Side-chain changes in a minibinder against ATP synthase subunit delta

Target, ATP synthase subunit delta: MADETKATDAGQRYAQSLFELTIENNQLTKVEADLKSLRAMVAASTDLRRLLESPAFSAEDKAKGLTAVAAKAGFQLLTAKFLGLVASNGRAGDLMGAITAFVEMSAQHRGVVTAEVVTASALTAAQLKGVSTAVASALGKTPEISTRVDPSILGGIKVRVGSRLFDASLRSKLDSLKFALKRA

Starting binder, 64 residues: DEEEKKLREQAKKSIAKMLKKRSGEDAIEAIIIYIELESEYHGFSEEVKEELLEFLEELAKESQ

Predicted structure:
């Protein structure tokens, strides 16, 4: 009942919030790239590290500084808003930990993404393996495949990965899936 | 207007999702940060932000 939570990891709370928004807006890859770039800038710049860590800067100054870095680097708007929020809430010192947590969440998300495969009739084991291989090739990781039979789709195969839906003839679906998934 | 309504409903679904997956003060704090970030990103008015915070409060009471 006492204080048994890990309330000291503010970075993880910020990362979770950003992660949820990146999923909603389909910006995970772009925002992750921005954060990795910022992490590299901080590693290479004493001035940027001082901006994040020094108590001599107000929360407002830290927010303006980070927002200016984001603008000059061409970061996504969501990334820029996140950096400003972290700083204005007095948590600039937790930003590096938040980036670590976010990158970890992104990696887990890519590794556990489930592909739903909907067909008019049950897939054979060979067909399922073919679909799994095609999806894994397109994603660069083996997905968890869930299957559902829906006779109302009038034949063919539909594959849902995240919010994207793919529809093609049975023989061409494996190839189309590979190309469509790479489109973003 | 329709876009803002869709965004508000999407935000409420995400709030409910986040609340279900966690417990304790850390979960509430993360959801408040989410509401702040969502509001900054989409330019929500203070009234909409307050609506989302009230929704969180109501859901947190119902989970008691």
């Amino acid at each position: 009942m006492a204080d048994e939570t890990k309330a000291t990891d503010a970075g993880q709370r910020y990362a979770q919030s950003l992660f949820e928004l990146t999923i909603e807006n389909n910006q995970l890859t772009k925002v992750e790239a921005d954060l990795k770039s910022l992490r590299a800038m901080v590693a290479a710049s004493t001035d940027l590290r001082r901006l994040l860590e020094s108590p001599a800067f107000s929360a407002e100054d830290k927010a303006k500084g980070l927002t200016a870095v984001a603008a000059k680097a061409g970061f996504q708007l969501l990334t820029a808003k996140f950096l400003g929020l972290v700083a204005s809430n007095g948590r600039a010192g937790d930003l590096m930990g938040a980036i670590t947590a976010f990158v970890e969440m992104s990696a887990q998300h890519r590794g556990v993404v489930t592909a739903e495969v909907v067909t008019a009739s049950a897939l054979t084991a060979a067909q399922l393996k073919g679909v799994s291989t095609a999806v894994a090739s397109a994603l660069g990781k083996t997905p968890e495949i869930s299957t559902r039979v829906d006779p109302s789709i009038l034949g063919g195969i539909k594959v849902r990965v995240g919010s994207r839906l793919f529809d093609a003839s049975l023989r061409s679906k494996l190839d189309s899936l590979k190309f469509a998934l790479k489109r973003a | 207007d329709e876009e803002e309504k869709k965004l508000r409903e999407q935000a409420k679904k995400s709030i409910a999702k986040m609340l279900k997956k966690r417990s304790g003060e850390d979960a509430i704090e993360a959801i408040i940060i989410y509401i702040e970030l969502e509001s900054e990103y989409h330019g929500f008015s203070e009234e909409v932000k307050e609506e989302l915070l009230e929704f969180l409060e109501e859901l947190a009471k119902e989970s008691q």

The site is a helical surface of the target, with a hydrophobic patch (L18, L21, L77, L78, F82, L85) bordered by polar residues including R13, Q16, S17, E20, E24, N25 and K81. The binder's second helix lies across it, setting I33 against target R13, Y14 and S17 and placing L37 in the patch. The first helix meets target E20 and E24. All structures are computed, and each effect on binding is a judgement drawn from the modelled interface, not a measurement. Each variant is built on the current lead, initially the starting binder, and all changes are to the binder.

Benchmarked against the current lead, the K20->R variant ranks about equally for predicted binding. Neither side chain at this first-helix position keeps a steady contact with the target, and the charge is conserved. The change is not kept.

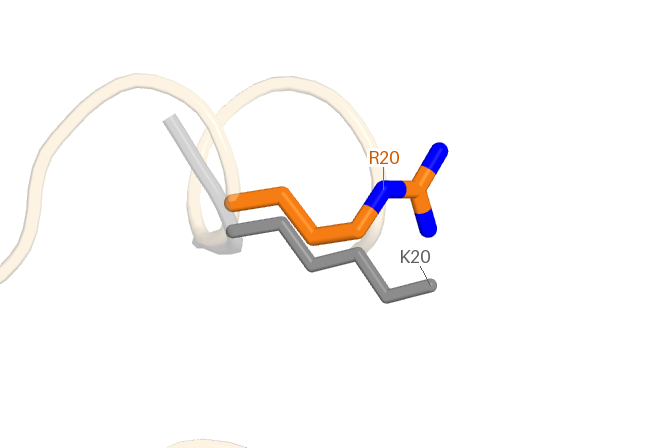
K20->R, with no target residue near enough to draw; close-ups show the old side chain in gray, the new one in orange and target residues in blue. Throughout, dashed lines are the polar contacts of just the one model drawn; the discussion ignores those that don't recur across predictions.

The Q10->V variant's predicted affinity is lower than the current lead's. Binder Q10, in the first helix, rests against target E24 and hydrogen-bonds to its backbone. Valine keeps the contact but has no polar group to make the bond, which probably explains the decline. Q10 stays.

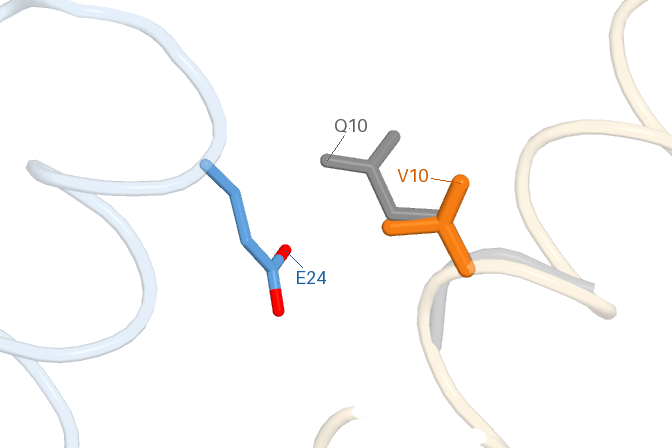
Q10->V beside target E24.

With E29->D, A30->L, I33->P and Y41->S in place, predicted binding is much weaker, and the binder cannot be placed on the target with confidence. The original residues, all in the second helix, span the site from target R13 to L77 and L78. Proline tends to break helices and serine offers little hydrophobic surface, but no single change can be blamed. The set is dropped.

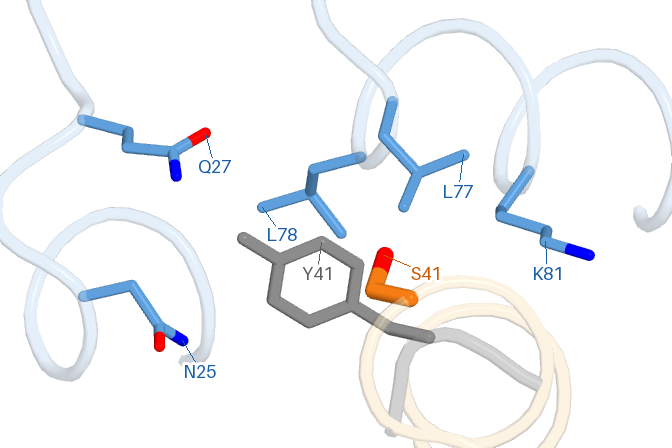
Y41->S, with the variant overlaid on the earlier design's pose, near target N25, Q27, L77, L78 and K81.

Against the current lead, the E36->F variant ranks lower for predicted binding. Binder E36, midway along the second helix, lies against target L85 and hydrogen-bonds to N89. Phenylalanine retains only the L85 contact, suggesting that extra hydrophobic bulk does not replace a polar partner here. E36 is retained.

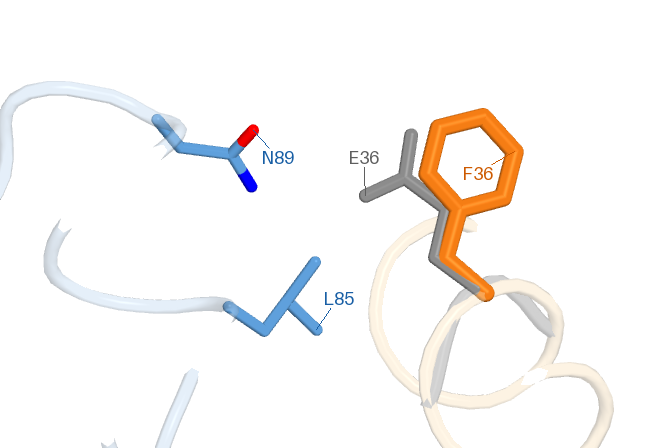
E36->F with target L85 and N89.

The D26->W variant's modelled affinity appears about the same as the current lead's. Binder D26, early in the second helix, forms a salt bridge with target R13. Tryptophan gives this up, but spreads over target Q12, R13 and Q16 and hydrogen-bonds to D9. The gains and the loss seem to cancel, and the lead is unchanged.

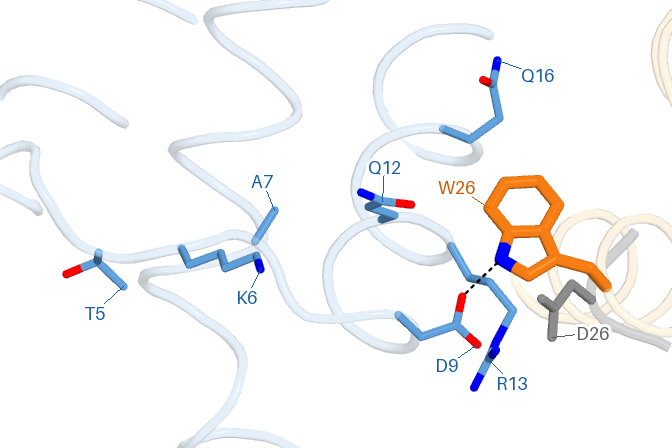
D26->W near target D9, Q12, R13 and Q16.

With A30->I in place, binding is predicted to be stronger than for the current lead. Binder A30 touches target R13 and hydrogen-bonds through its backbone to S17. Isoleucine keeps both and also reaches Q16, plausibly covering the nonpolar stems of these long polar side chains. Elsewhere, binder R22 gains a hydrogen bond to target Q16, and binder Y41 now meets target N25. This variant becomes the current lead.

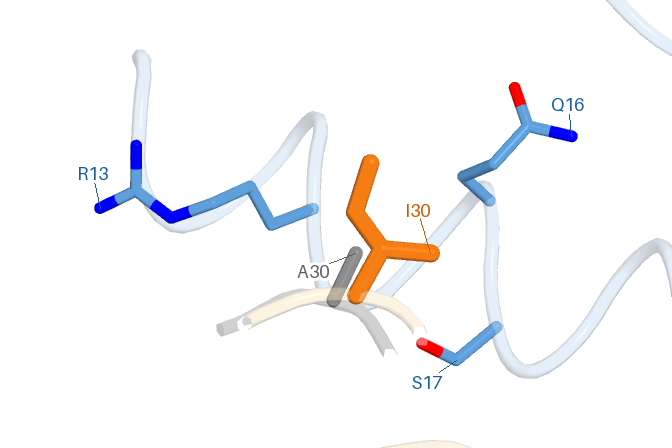
A30->I with target R13, Q16 and S17.

Set against the new lead, the Y41->L variant ranks about equally for predicted binding. Binder Y41, late in the second helix, contacts target L21, N25, L77 and L78. Leucine keeps only L77 and L78, while binder Y34 and E38 lose touch with target E20 and L21, respectively. Hydrophobic cover of L77 and L78 seems to suffice, even without a ring. Y41 stays.

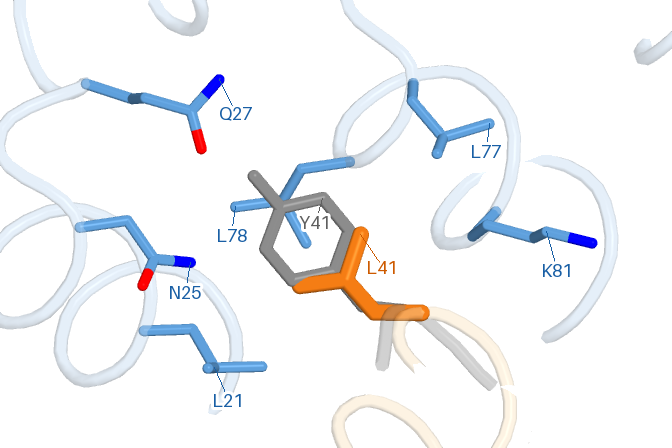
Y41->L near target L21, N25, L77 and L78.

The Y41->D variant's predicted affinity is far lower than the current lead's. Aspartate hydrogen-bonds to target N25 and still touches L78, but leaves L21 and L77. Binder L37 and E38 also lose contact with target K81 and L21, respectively, although binder E40 gains a backbone hydrogen bond to K81. Since leucine is tolerated, the likely problem is a short, charged group against a hydrophobic surface. The change is discarded.

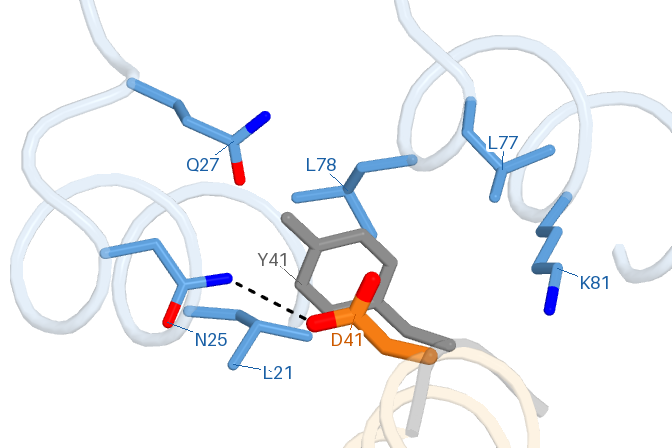
Y41->D near target L21, N25, L77 and L78.

With E40->H in place, modelled binding is weaker than for the current lead. In the lead, binder E40 lies along target K81 and forms a salt bridge with it. Histidine only grazes K81 and L85, and binder Y41 loses its contact with target N25. Loss of the charge pair is the probable cause, and E40 is kept.

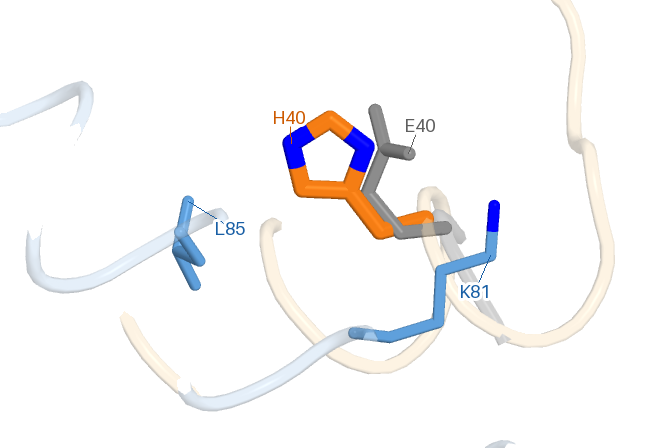
E40->H with target K81 and L85.

A variant combining M18->R, I30->A, E36->D and E38->Y ranks below the current lead for predicted binding. Binder R18 adds salt bridges with target E20 and E24, while D36 and Y38 keep their predecessors' contacts with target L85 and L21. Binder A30, however, no longer reaches target Q16, binder R22 loses Q16 too, and binder Y34 leaves target E20. Reversing the favorable A30->I change probably contributes, though the other effects cannot be separated. None is carried forward.

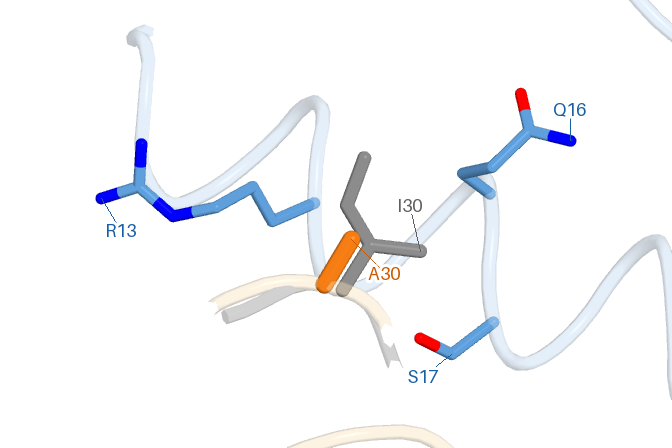
I30->A with target R13, Q16 and S17.

The R22->Y variant's predicted affinity is higher than the current lead's. Binder R22, in the loop between the first two helices, touches and hydrogen-bonds to target Q16. Tyrosine lies against both Q16 and E20 and hydrogen-bonds to E20 instead, while binder K21 gains a salt bridge with that same glutamate. A broad ring with a polar tip seems well suited to this edge of the site. The variant becomes the current lead.

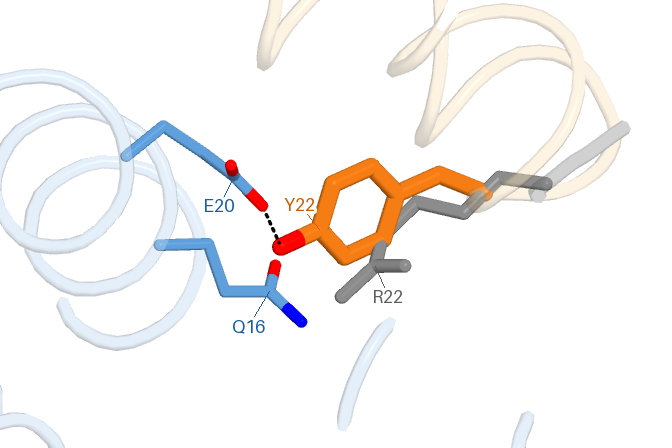
R22->Y with target Q16 and E20.

With E29->A, Y34->F, E36->L and E38->M in place, predicted binding is much weaker, and the binder is modelled on a different surface. The original residues engage target R13, L21, E24 and L85, including a salt bridge from binder E29 to R13 and a hydrogen bond from binder Y34 to E24. Their replacements meet target A134, S137, A138, G156, I157 and F166. Removing these polar groups together may erase what specifies the original site. The set is rejected.

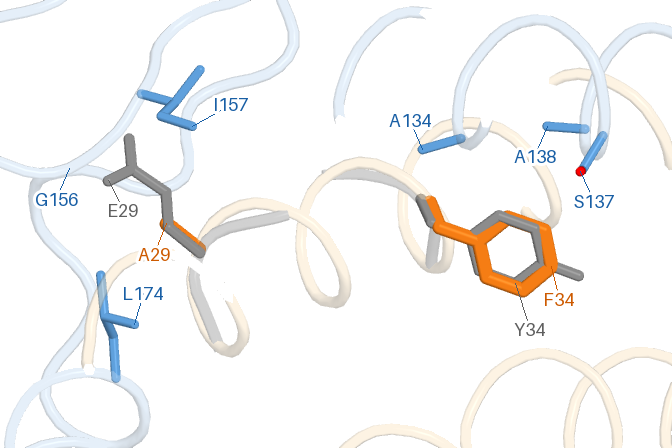
Y34->F and E29->A, with the earlier binder overlaid on the variant's pose, near target A134, S137, A138, G156 and I157.

Benchmarked against the current lead, a variant with Q10->R, D26->E, E38->A and H42->Y ranks higher for predicted binding. In the lead, binder Q10 only brushes target E24, whereas R10 rests against it and hydrogen-bonds to N25. Binder E26 keeps the salt bridge with target R13 and makes fuller contact with it. Binder A38 still touches target L21 but removes a negative charge close to E24. Binder Y42 lies against target L21 and N25 and hydrogen-bonds to E24 and N25, where histidine only skims N25. Each is a plausible contributor, but none is isolated. All four enter the current lead.

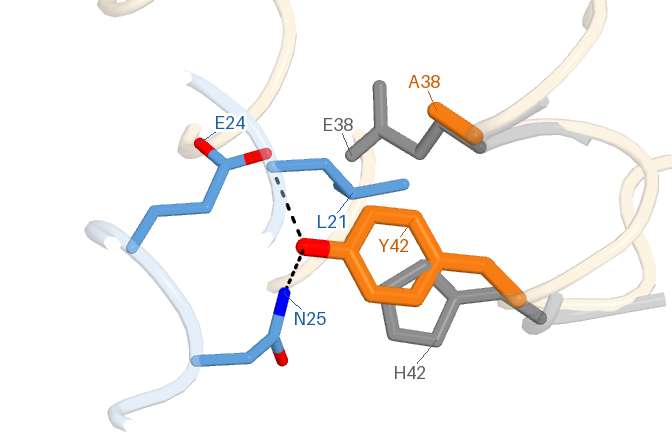
H42->Y and E38->A with target L21, E24 and N25.

The variant carrying R10->A, E26->L, I30->R and E36->D has a far lower predicted affinity than the current lead. Binder A10 loses the hydrogen bond to target N25, L26 the salt bridge with R13, and D36 the hydrogen bond to N89. Binder R30 hydrogen-bonds to target Q16 but brings a positive charge beside R13. Binder K21 and Y22 also release target E20, although binder Y34 gains contact with E20 and S17. The combined polar losses probably outweigh the gains, and the set is dropped.

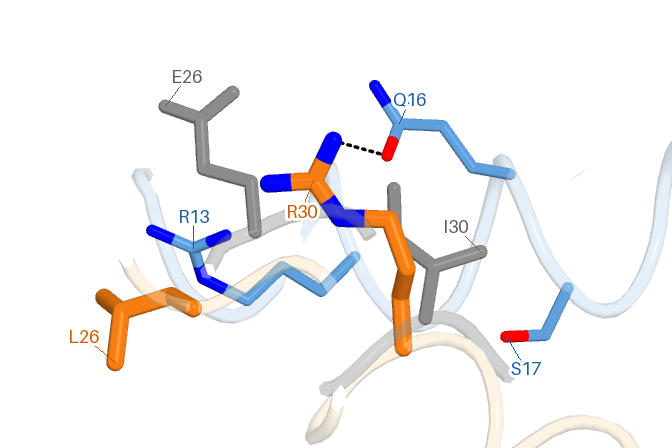
I30->R and E26->L with target R13, Q16 and S17.

With E29->M in place, predicted binding is about the same as for the current lead. In this lead, binder E29 touches target R13 without a salt bridge. Methionine makes the same contact, although binder I30 loses some contact with target S17. The charge at position 29 seems dispensable here, perhaps because binder E26 already pairs with R13. The change is not adopted.

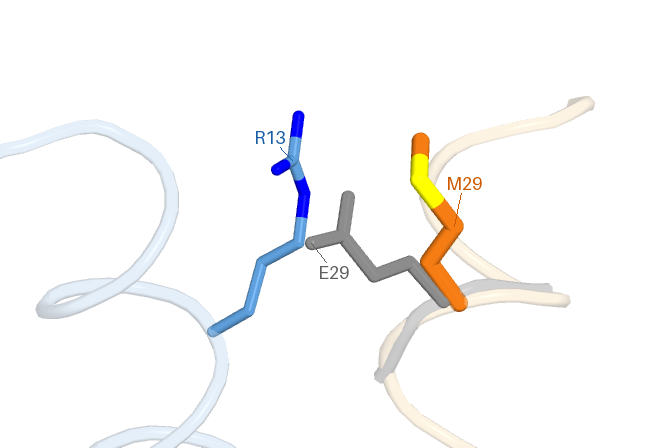
E29->M beside target R13.

A variant with R10->E, I33->M, E40->S and Y42->W ranks below the current lead for predicted binding. Binder E10 has no stable target contact, possibly because target E24 repels it. Binder M33 keeps target R13 and Y14 but loses S17, and binder S40 cannot form the salt bridge with target K81. Binder W42 retains target L21 without the hydrogen bonds to E24 and N25, and binder Y41 trades its N25 contact for a hydrogen bond to target Q27. The decline cannot be assigned to one change, and none is kept.

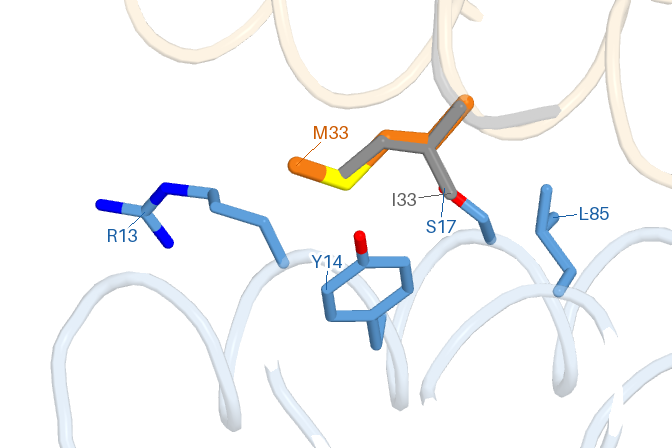
I33->M with target R13, Y14, S17 and L85.

The I30->D variant's modelled affinity is lower than the current lead's. Aspartate keeps the contact with target R13 and the backbone hydrogen bond to S17, but loses isoleucine's wider cover of Q16 and S17 and forms no salt bridge with R13. Binder K21 and Y22 lose target E20, while Y22 bonds to target Q16 and binder Y34 gains E20 and S17. Nonpolar bulk appears more useful here than an opposite charge, and I30 stays.

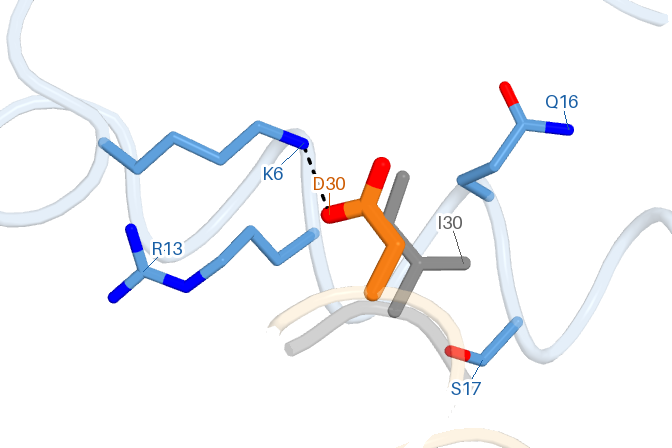
I30->D near target R13, Q16 and S17.

The best design overall carries Q10->R, R22->Y, D26->E, A30->I, E38->A and H42->Y. Its predicted binding is far stronger than the starting binder's, and its interface is modelled with confidence.

Final binder: DEEEKKLRERAKKSIAKMLKKYSGEEAIEIIIIYIELASEYYGFSEEVKEELLEFLEELAKESQ

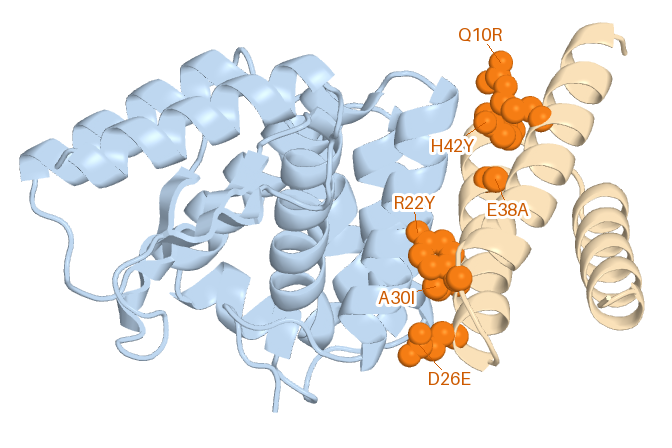
The whole final complex, with the target in pale blue, the binder in pale orange and side chains that differ from the start as orange spheres.

For this target, the predictions favor a helix with a nonpolar center and well-matched polar edges. Binder L37, never varied, sits in the hydrophobic patch, with I33 against target R13, Y14 and S17. Position 30 does best with isoleucine among the residues tried, and position 41 with a sizeable hydrophobic side chain, tyrosine or leucine, over target L77 and L78. At the edges, the predictions favor tyrosine at binder position 22 for target Q16 and E20, glutamate at 40 for K81, glutamate at 36 for N89, and a hydrogen-bond donor at 10 near E24 and N25. Binder E26, Y34, A38 and Y42 fit their surroundings but are supported only as parts of combinations, and positions 20, 26 and 29 tolerate the single changes tried. The predictions argue against aspartate at 30 or 41 and against trading polar partners for nonpolar contact alone at 10 or 36. Less directly, they also discourage proline within the contact helix and negative charge beside target E24.